# Mutational analysis of a minibinder against methylated-DNA--protein-cysteine methyltransferase

The target was methylated-DNA--protein-cysteine methyltransferase from Alteromonadaceae.

Target sequence: MIKSNDFVEYLDSKFGTLEVSADQVGITAIRFVDDQVKLPNKSVFTQQAVAQLDEYFAGKRTHFNLSLNPKGTDFQHQVWRQLVTIGYGKTCSYAAIAKAINNPKAVRAVGAANGRNPLTIVVPCHRVIGSNGKLTGYAWGTSIKAGLLELEKSVV

Starting minibinder sequence: LSEEEKEFIYEEYLFMAEFVFSMFIMEMEEKLEKLKKSKDKEEKKKILKEMAEDYEDFLEEQRNLFKDFLKQMAQ

The predicted pose of the binder on its target:
Amino acid sequence: MIKSNDFVEYLDSKFGTLEVSADQVGITAIRFVDDQVKLPNKSVFTQQAVAQLDEYFAGKRTHFNLSLNPKGTDFQHQVWRQLVTIGYGKTCSYAAIAKAINNPKAVRAVGAANGRNPLTIVVPCHRVIGSNGKLTGYAWGTSIKAGLLELEKSVV
Amino acid sequence: LSEEEKEFIYEEYLFMAEFVFSMFIMEMEEKLEKLKKSKDKEEKKKILKEMAEDYEDFLEEQRNLFKDFLKQMAQ
């Protein structure tokens, strides 16, 4: 849902600035931004997400416990729900995701949905890799994807 | 669904359908390059068979995306 009373908070990280957005139901977006173009307007949801993301970047958190309300098509939601099942420090292929949603031929569509993930890190699109191990199809670039994967491996 | 929600779903469907199509074209271009460089008759037959199978997979992918879109728009 797009509403005029959205909440927003910012978090600096070693990979860049994250913008965390929420509505009255839960977190609607987490994305890397160049500038803080909105005036912060905190909620319990944005405060919880920023705190948990801080812990994640410090290597102290391996899973998130947040209320999420991303917008998407039914297919996108199927993919994103499956992404959440990929464990911290682990990876999964696009083809494995397609199989897991009972749509084994939909590998390209899974890639599209993975790249449109509105909730970076919390929905772990960075943990999906090509079948040959390539770091492709990440919305924020392969450098950030590699950095996130390295962070997770250094803790395990 | 509100009119804004319908427009969002429509735009996301179009994005995914275009992405799937673009990826299919790129993969076909790669196979066509392999076909042009191949000098082995059996390798050529294998590439052509893979192209035909991949085309069928692509069609099913597009059909399922559209079906999901229609189902969601009917809500």
């Amino acid at each position: 849902m797009i509403k005029s009373n959205d909440f927003v908070e910012y978090l600096d990280s070693k990979f860049g600035t994250l913008e965390v957005s929420a509505d009255q139901v839960g977190i609607t977006a987490i994305r890397f931004v160049d500038d803080q173009v909105k005036l912060p307007n905190k909620s319990v949801f944005t405060q919880q997400a920023v705190a948990q993301l801080d812990e994640y970047f410090a290597g102290k958190r391996t899973h998130f416990n947040l209320s999420l309300n991303p917008k998407g098509t039914d297919f996108q939601h199927q993919v994103w729900r499956q992404l959440v099942t990929i464990g911290y420090g682990k990876t999964c292929s696009y083809a494995a995701i397609a199989k897991a949603i009972n749509n084994p031929k939909a590998v390209r569509a899974v890639g599209a949905a993975n790249g449109r993930n509105p909730l970076t890190i919390v929905v772990p699109c960075h943990r999906v890799i090509g079948s040959n191990g390539k770091l492709t199809g990440y919305a924020w670039g392969t450098s950030i994807k590699a950095g996130l994967l390295e962070l997770e491996k250094s803790v395990v | 669904l509100s009119e804004e929600e319908k427009e969002f779903i429509y735009e996301e469907y179009l994005f995914m359908a275009e992405f799937v199509f673009s990826m299919f074209i790129m993969e076909m271009e790669e196979k066509l390059e392999k076909l042009k460089k191949s000098k082995d008759k059996e390798e050529k037959k294998k590439i052509l068979k893979e192209m035909a199978e991949d085309y069928e997979d692509f069609l099913e992918e597009q059909r399922n995306l559209f079906k999901d879109f229609l189902k969601q728009m009917a809500q």

All structures and binding outcomes described here were predicted by a model, and none was measured experimentally.

## Round 1: E5A and E27L

Predicted affinity fell when E5A and E27L were introduced into the binder's first helix, so the starting design remained the baseline. E5 had made no consistent target contact, whereas E27 had formed a salt bridge with target R108. The variant could not be placed reliably on the target. Loss of the charge pair was the likelier cause, although the mutations were not separated.

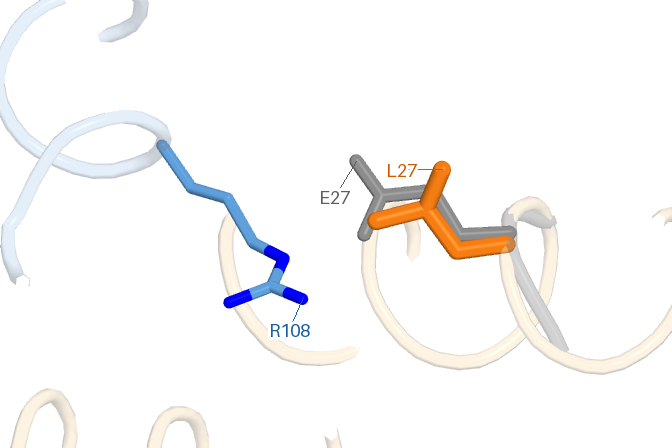
E27L overlaid on the earlier pose, with the old side chain in gray, the new one in orange and target R108 in blue. The close-ups each come from a single predicted structure, whose polar contacts are dashed; the discussion ignores those that don't recur across predictions.

## Round 2: E27Q

E27Q left predicted affinity about the same and was not retained. The salt bridge to target R108 became a hydrogen bond, and binder E12 gained packing against target R116. A neutral polar partner for R108 therefore appeared sufficient at position 27.

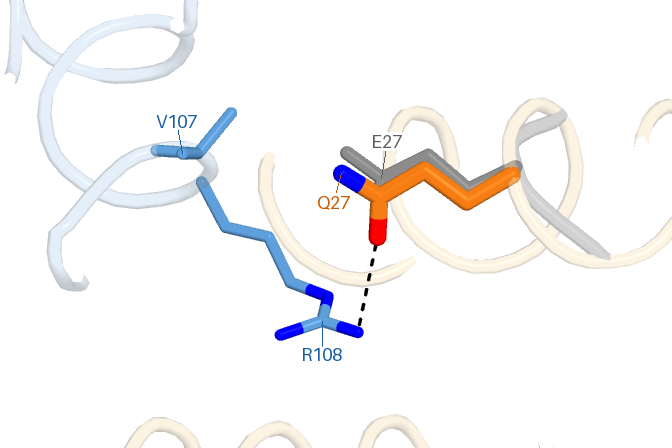
E27Q with target V107 and R108, the old binder overlaid on the new pose.

## Round 3: F8M and F24Y

Together, F8M and F24Y were predicted to impair binding, and both were dropped. In the first helix, F8 had rested against the target's loop residues K71 and G72, and F24 against target R108. The variant gave no dependable binding geometry, and this round alone could not assign the loss to either mutation.

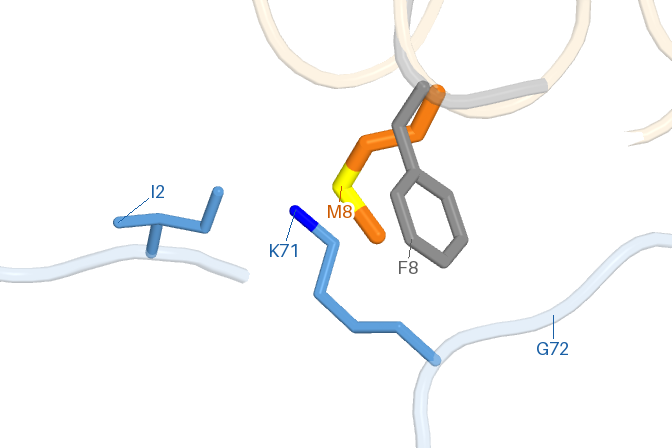
F8M overlaid on the earlier pose, with target I2, K71 and G72.

## Round 4: F19Y

With F19Y, predicted affinity rose, and the variant became the baseline. Like phenylalanine, the tyrosine lay against G111 and A112 in a target helix, where small residues leave room for a ring. The added hydroxyl made the ring's edge more polar, but the unchanged contacts did not explain the gain.

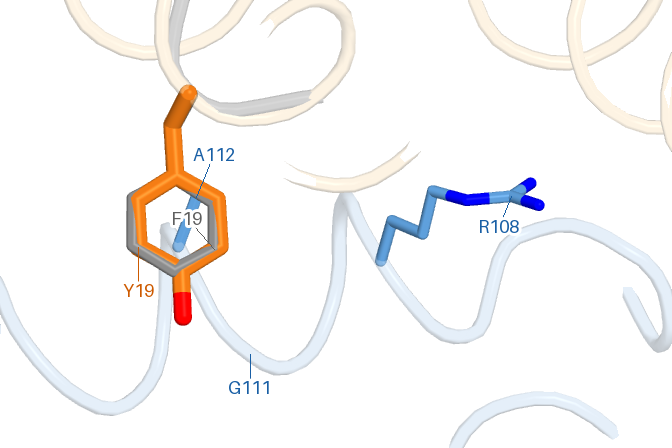
F19Y with target R108, G111 and A112.

## Round 5: F24Y

The predicted effect of F24Y alone was neutral, and F24 was kept. Either ring packed against target R108. This tolerance suggested that F8M had caused the loss in round 3, although the baseline had since acquired Y19.

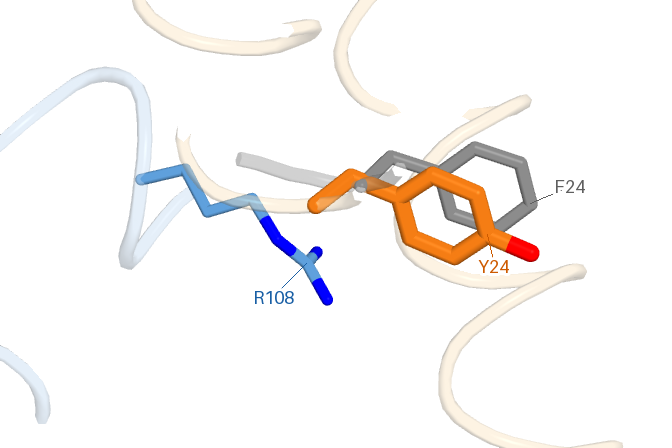
F24Y with target R108.

## Round 6: E61Y

By the model, E61Y made the design far less likely to bind, and it was discarded. From the binder's second helix, E61 had packed against target K105, A106 and R108, formed a salt bridge with R108, and hydrogen-bonded to the backbone of V107, R108 and A109. These last residues begin a helix, where exposed backbone NH groups suit a carboxylate. A bulky, neutral tyrosine probably could not cap the helix in this way, and no reliable complex was obtained.

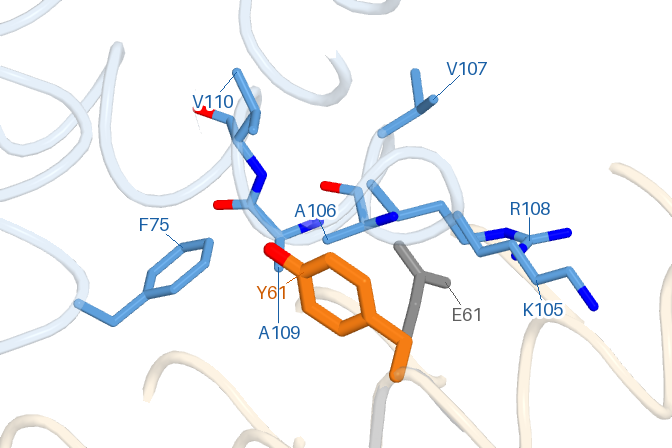
E61Y overlaid on the earlier pose, with target F75 and K105 through V110.

## Round 7: I9L and Q72E

The combination of I9L and Q72E was predicted to improve binding, and both entered the baseline. In the first helix, residue 9 only grazed target T73 before and after. In the second, E72 preserved the glutamine's packing against target T73 and D74 and its hydrogen bond to the D74 backbone, despite bringing a negative charge close to that aspartate.

Elsewhere, binder E12 gained packing with target T73, binder F15 with target A112, and binder Y19 formed a hydrogen bond to target T136. Binder L65 lost contact with target F75. A small adjustment across the interface may have produced the gain, but neither mutation could be credited individually.

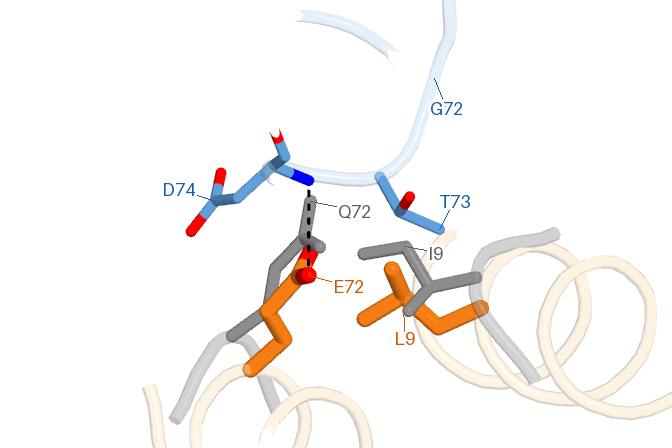
Q72E and I9L with target G72, T73 and D74.

## Round 8: M51L

M51L made no appreciable difference to predicted affinity and was not carried forward. Neither side chain at this second-helix position engaged the target consistently. The hydrogen bond from binder Y19 to target T136 disappeared, suggesting that it had contributed little.

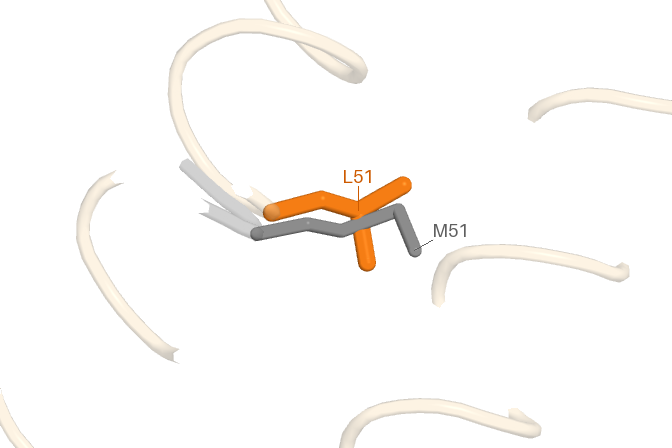
M51L, with no target residue near enough to be drawn.

## Round 9: F15Y

F15Y had a positive predicted effect and joined the baseline. Both the old and new rings, on the first helix, lay against target A112 and R116. As at position 19, tyrosine was favored over phenylalanine without a new contact to account for the preference.

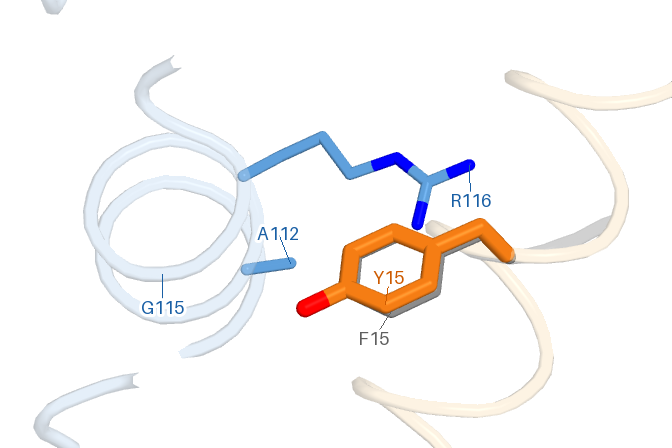
F15Y with target A112, G115 and R116.

## Round 10: E5Y

Predicted affinity held steady with E5Y, so the baseline kept E5. The tyrosine reached target K71, whereas the glutamate had lacked a stable partner. Extra packing at this edge of the interface apparently offered little.

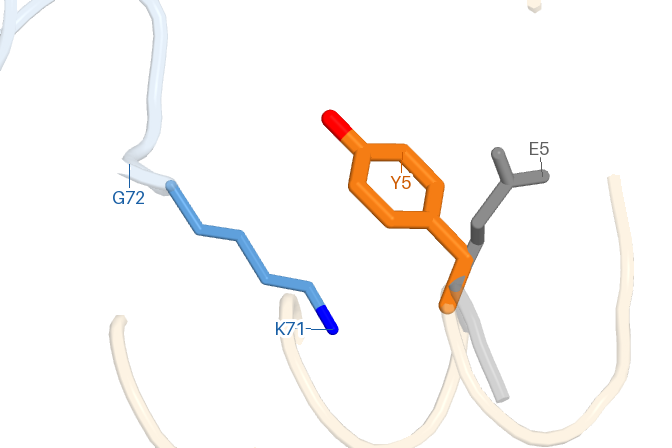
E5Y with target K71 and G72.

## Round 11: Y19W

Predicted affinity fell sharply with Y19W, and Y19 was retained. Tryptophan still covered target G111 and A112, and binder Y15 even gained a hydrogen bond to the backbone of target A112. The contacts thus did not explain the loss. The larger indole may have fitted poorly on a surface that accommodated phenylalanine and tyrosine.

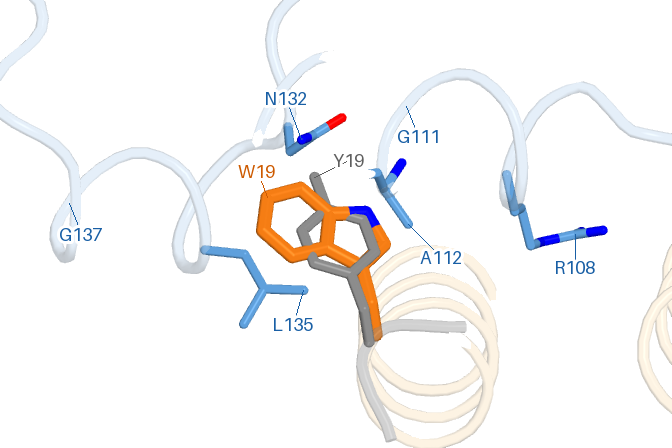
Y19W with target R108, G111, A112, N132, L135 and G137.

## Round 12: E61R

E61R was predicted to impair binding severely and was rejected. The model found no convincing placement for the variant. Arginine could not replace glutamate as an acceptor for the backbone of target V107 through A109, and it would set a positive charge beside target R108 and K105. Together with E61Y, this pointed to a need for the carboxylate.

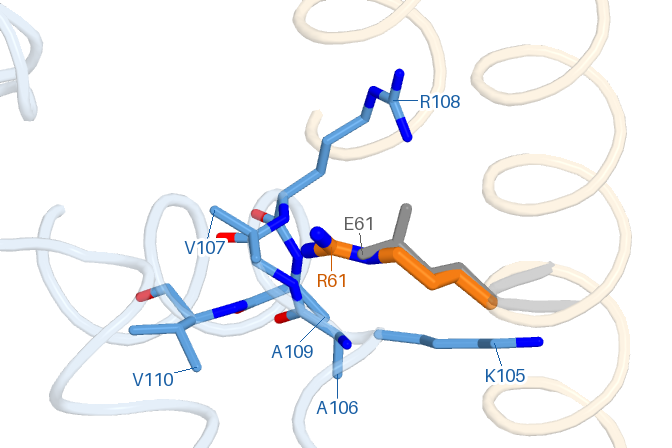
E61R overlaid on the earlier pose, with target K105 through V110.

## Round 13: E27R

The predicted effect of E27R was strongly negative, and the baseline stood. The mutation removed the salt bridge to target R108 and left the binding geometry uncertain. Repulsion between the arginines was a plausible cause. The series at position 27 fitted a need to pair with R108: glutamate and glutamine can accept its hydrogen bonds, whereas leucine and arginine cannot.

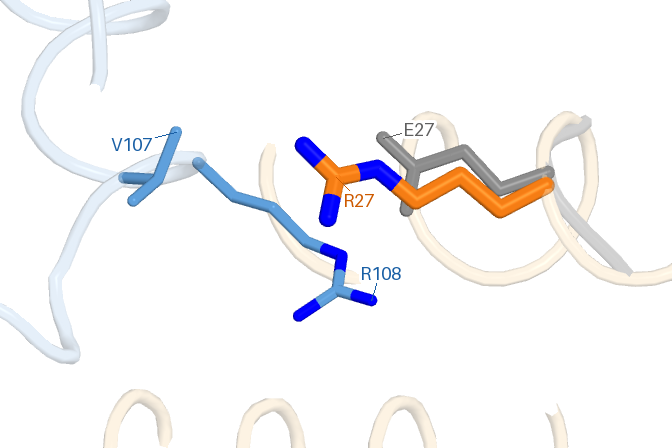
E27R overlaid on the earlier pose, with target V107 and R108.

## Round 14: M16L and D54E

A variant carrying M16L and D54E was much less likely to bind, by the model, and neither mutation was kept. M16, in the first helix, had nestled among target F75, A109, A112 and A113, but leucine reached only A112. In the second helix, D54 by then made only marginal contact with target R108, as did E54. The branched leucine probably could not fill the hydrophobic patch as the longer, flexible methionine had, although a contribution from D54E was not excluded.

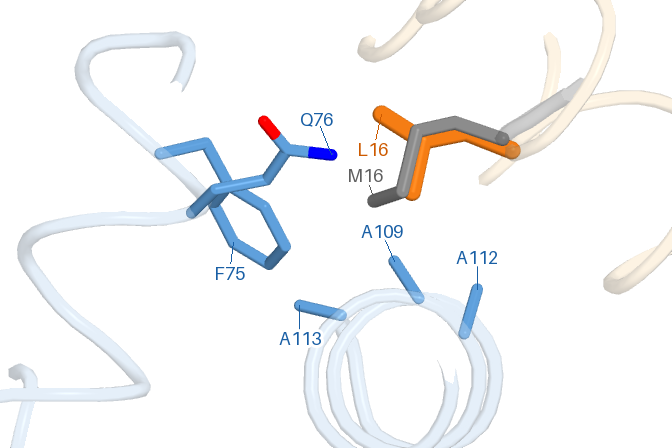
M16L with target F75, Q76, A109, A112 and A113.

## Round 15: E12A

E12A caused a large fall in predicted affinity and was set aside. From the first helix, E12 had packed against target T73 and R116, hydrogen-bonded to Q76 and formed a salt bridge with R116. Alanine offers neither the reach nor the polarity for these interactions, and the variant could not be positioned with confidence. E12 appeared to be an anchor linking the target's T73–Q76 segment with the helix bearing R116.

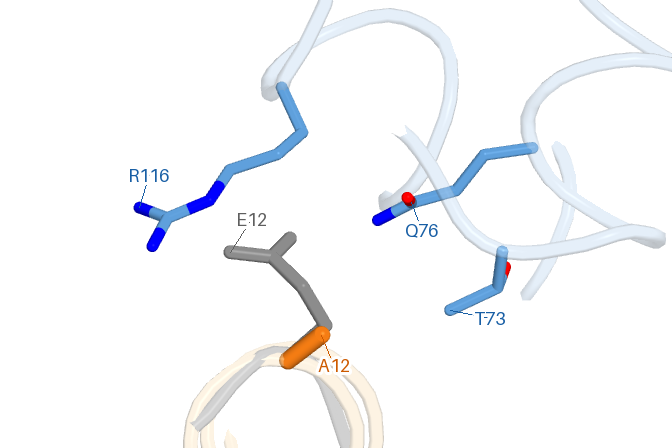
E12A overlaid on the earlier pose, with target T73, Q76 and R116.

## Round 16: M26K

M26K was predicted to improve binding and was adopted. Neither methionine nor lysine at this first-helix position maintained a target contact, so the interface offered no explanation. Replacing a hydrophobic side chain with a charged, helix-compatible one may have benefited the binder itself.

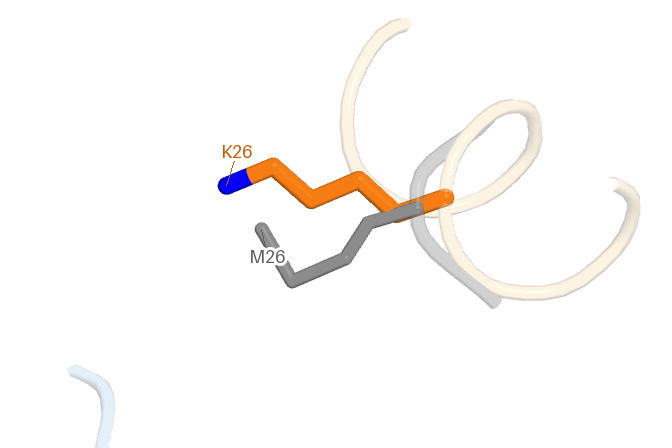
M26K, with no target residue near enough to be drawn.

## Final design

The best design was that of round 16, which carried I9L, F15Y, F19Y, M26K and Q72E. Its predicted affinity was far higher than that of the starting design, and its interface was modelled with confidence.

Final sequence: LSEEEKEFLYEEYLYMAEYVFSMFIKEMEEKLEKLKKSKDKEEKKKILKEMAEDYEDFLEEQRNLFKDFLKEMAQ

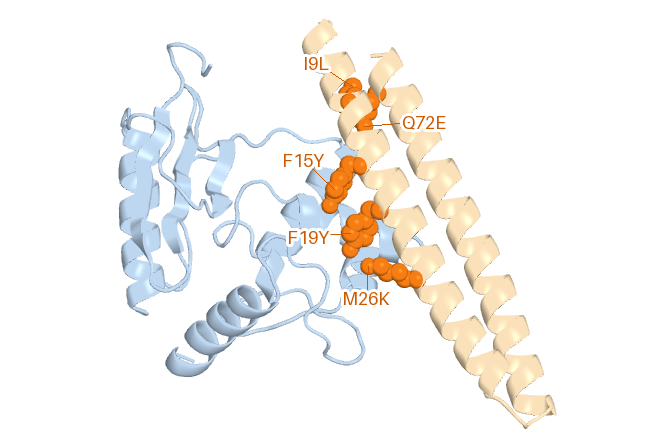
The final complex, with the target in pale blue, the binder in pale orange and the side chains that differ from the start as orange spheres.

## What the target wants from a binder

The predictions favored acidic anchors flanking a hydrophobic center. Binder position 61 called for glutamate to cap the target helix at V107–A109 and pair with R108, and position 12 for glutamate to engage target Q76 and R116. Position 27 needed a hydrogen-bond acceptor for target R108, with glutamate and glutamine serving about equally.

In the center, the model favored methionine at binder position 16, against target F75 and the nearby alanines, although that evidence came from a double mutation. It preferred tyrosine to phenylalanine at positions 15 and 19, around target A112, and accepted either ring at position 24. Toward the edge, binder F8 against target K71 and G72 appeared worth preserving. Binder L9 and E72 were favored as a pair, and K26 despite having no steady target contact.

The predictions argued against placing arginine opposite target R108, putting tyrosine at position 61, shortening E12 to alanine or enlarging Y19 to tryptophan. Less directly, they also disfavored leucine at positions 16 and 27.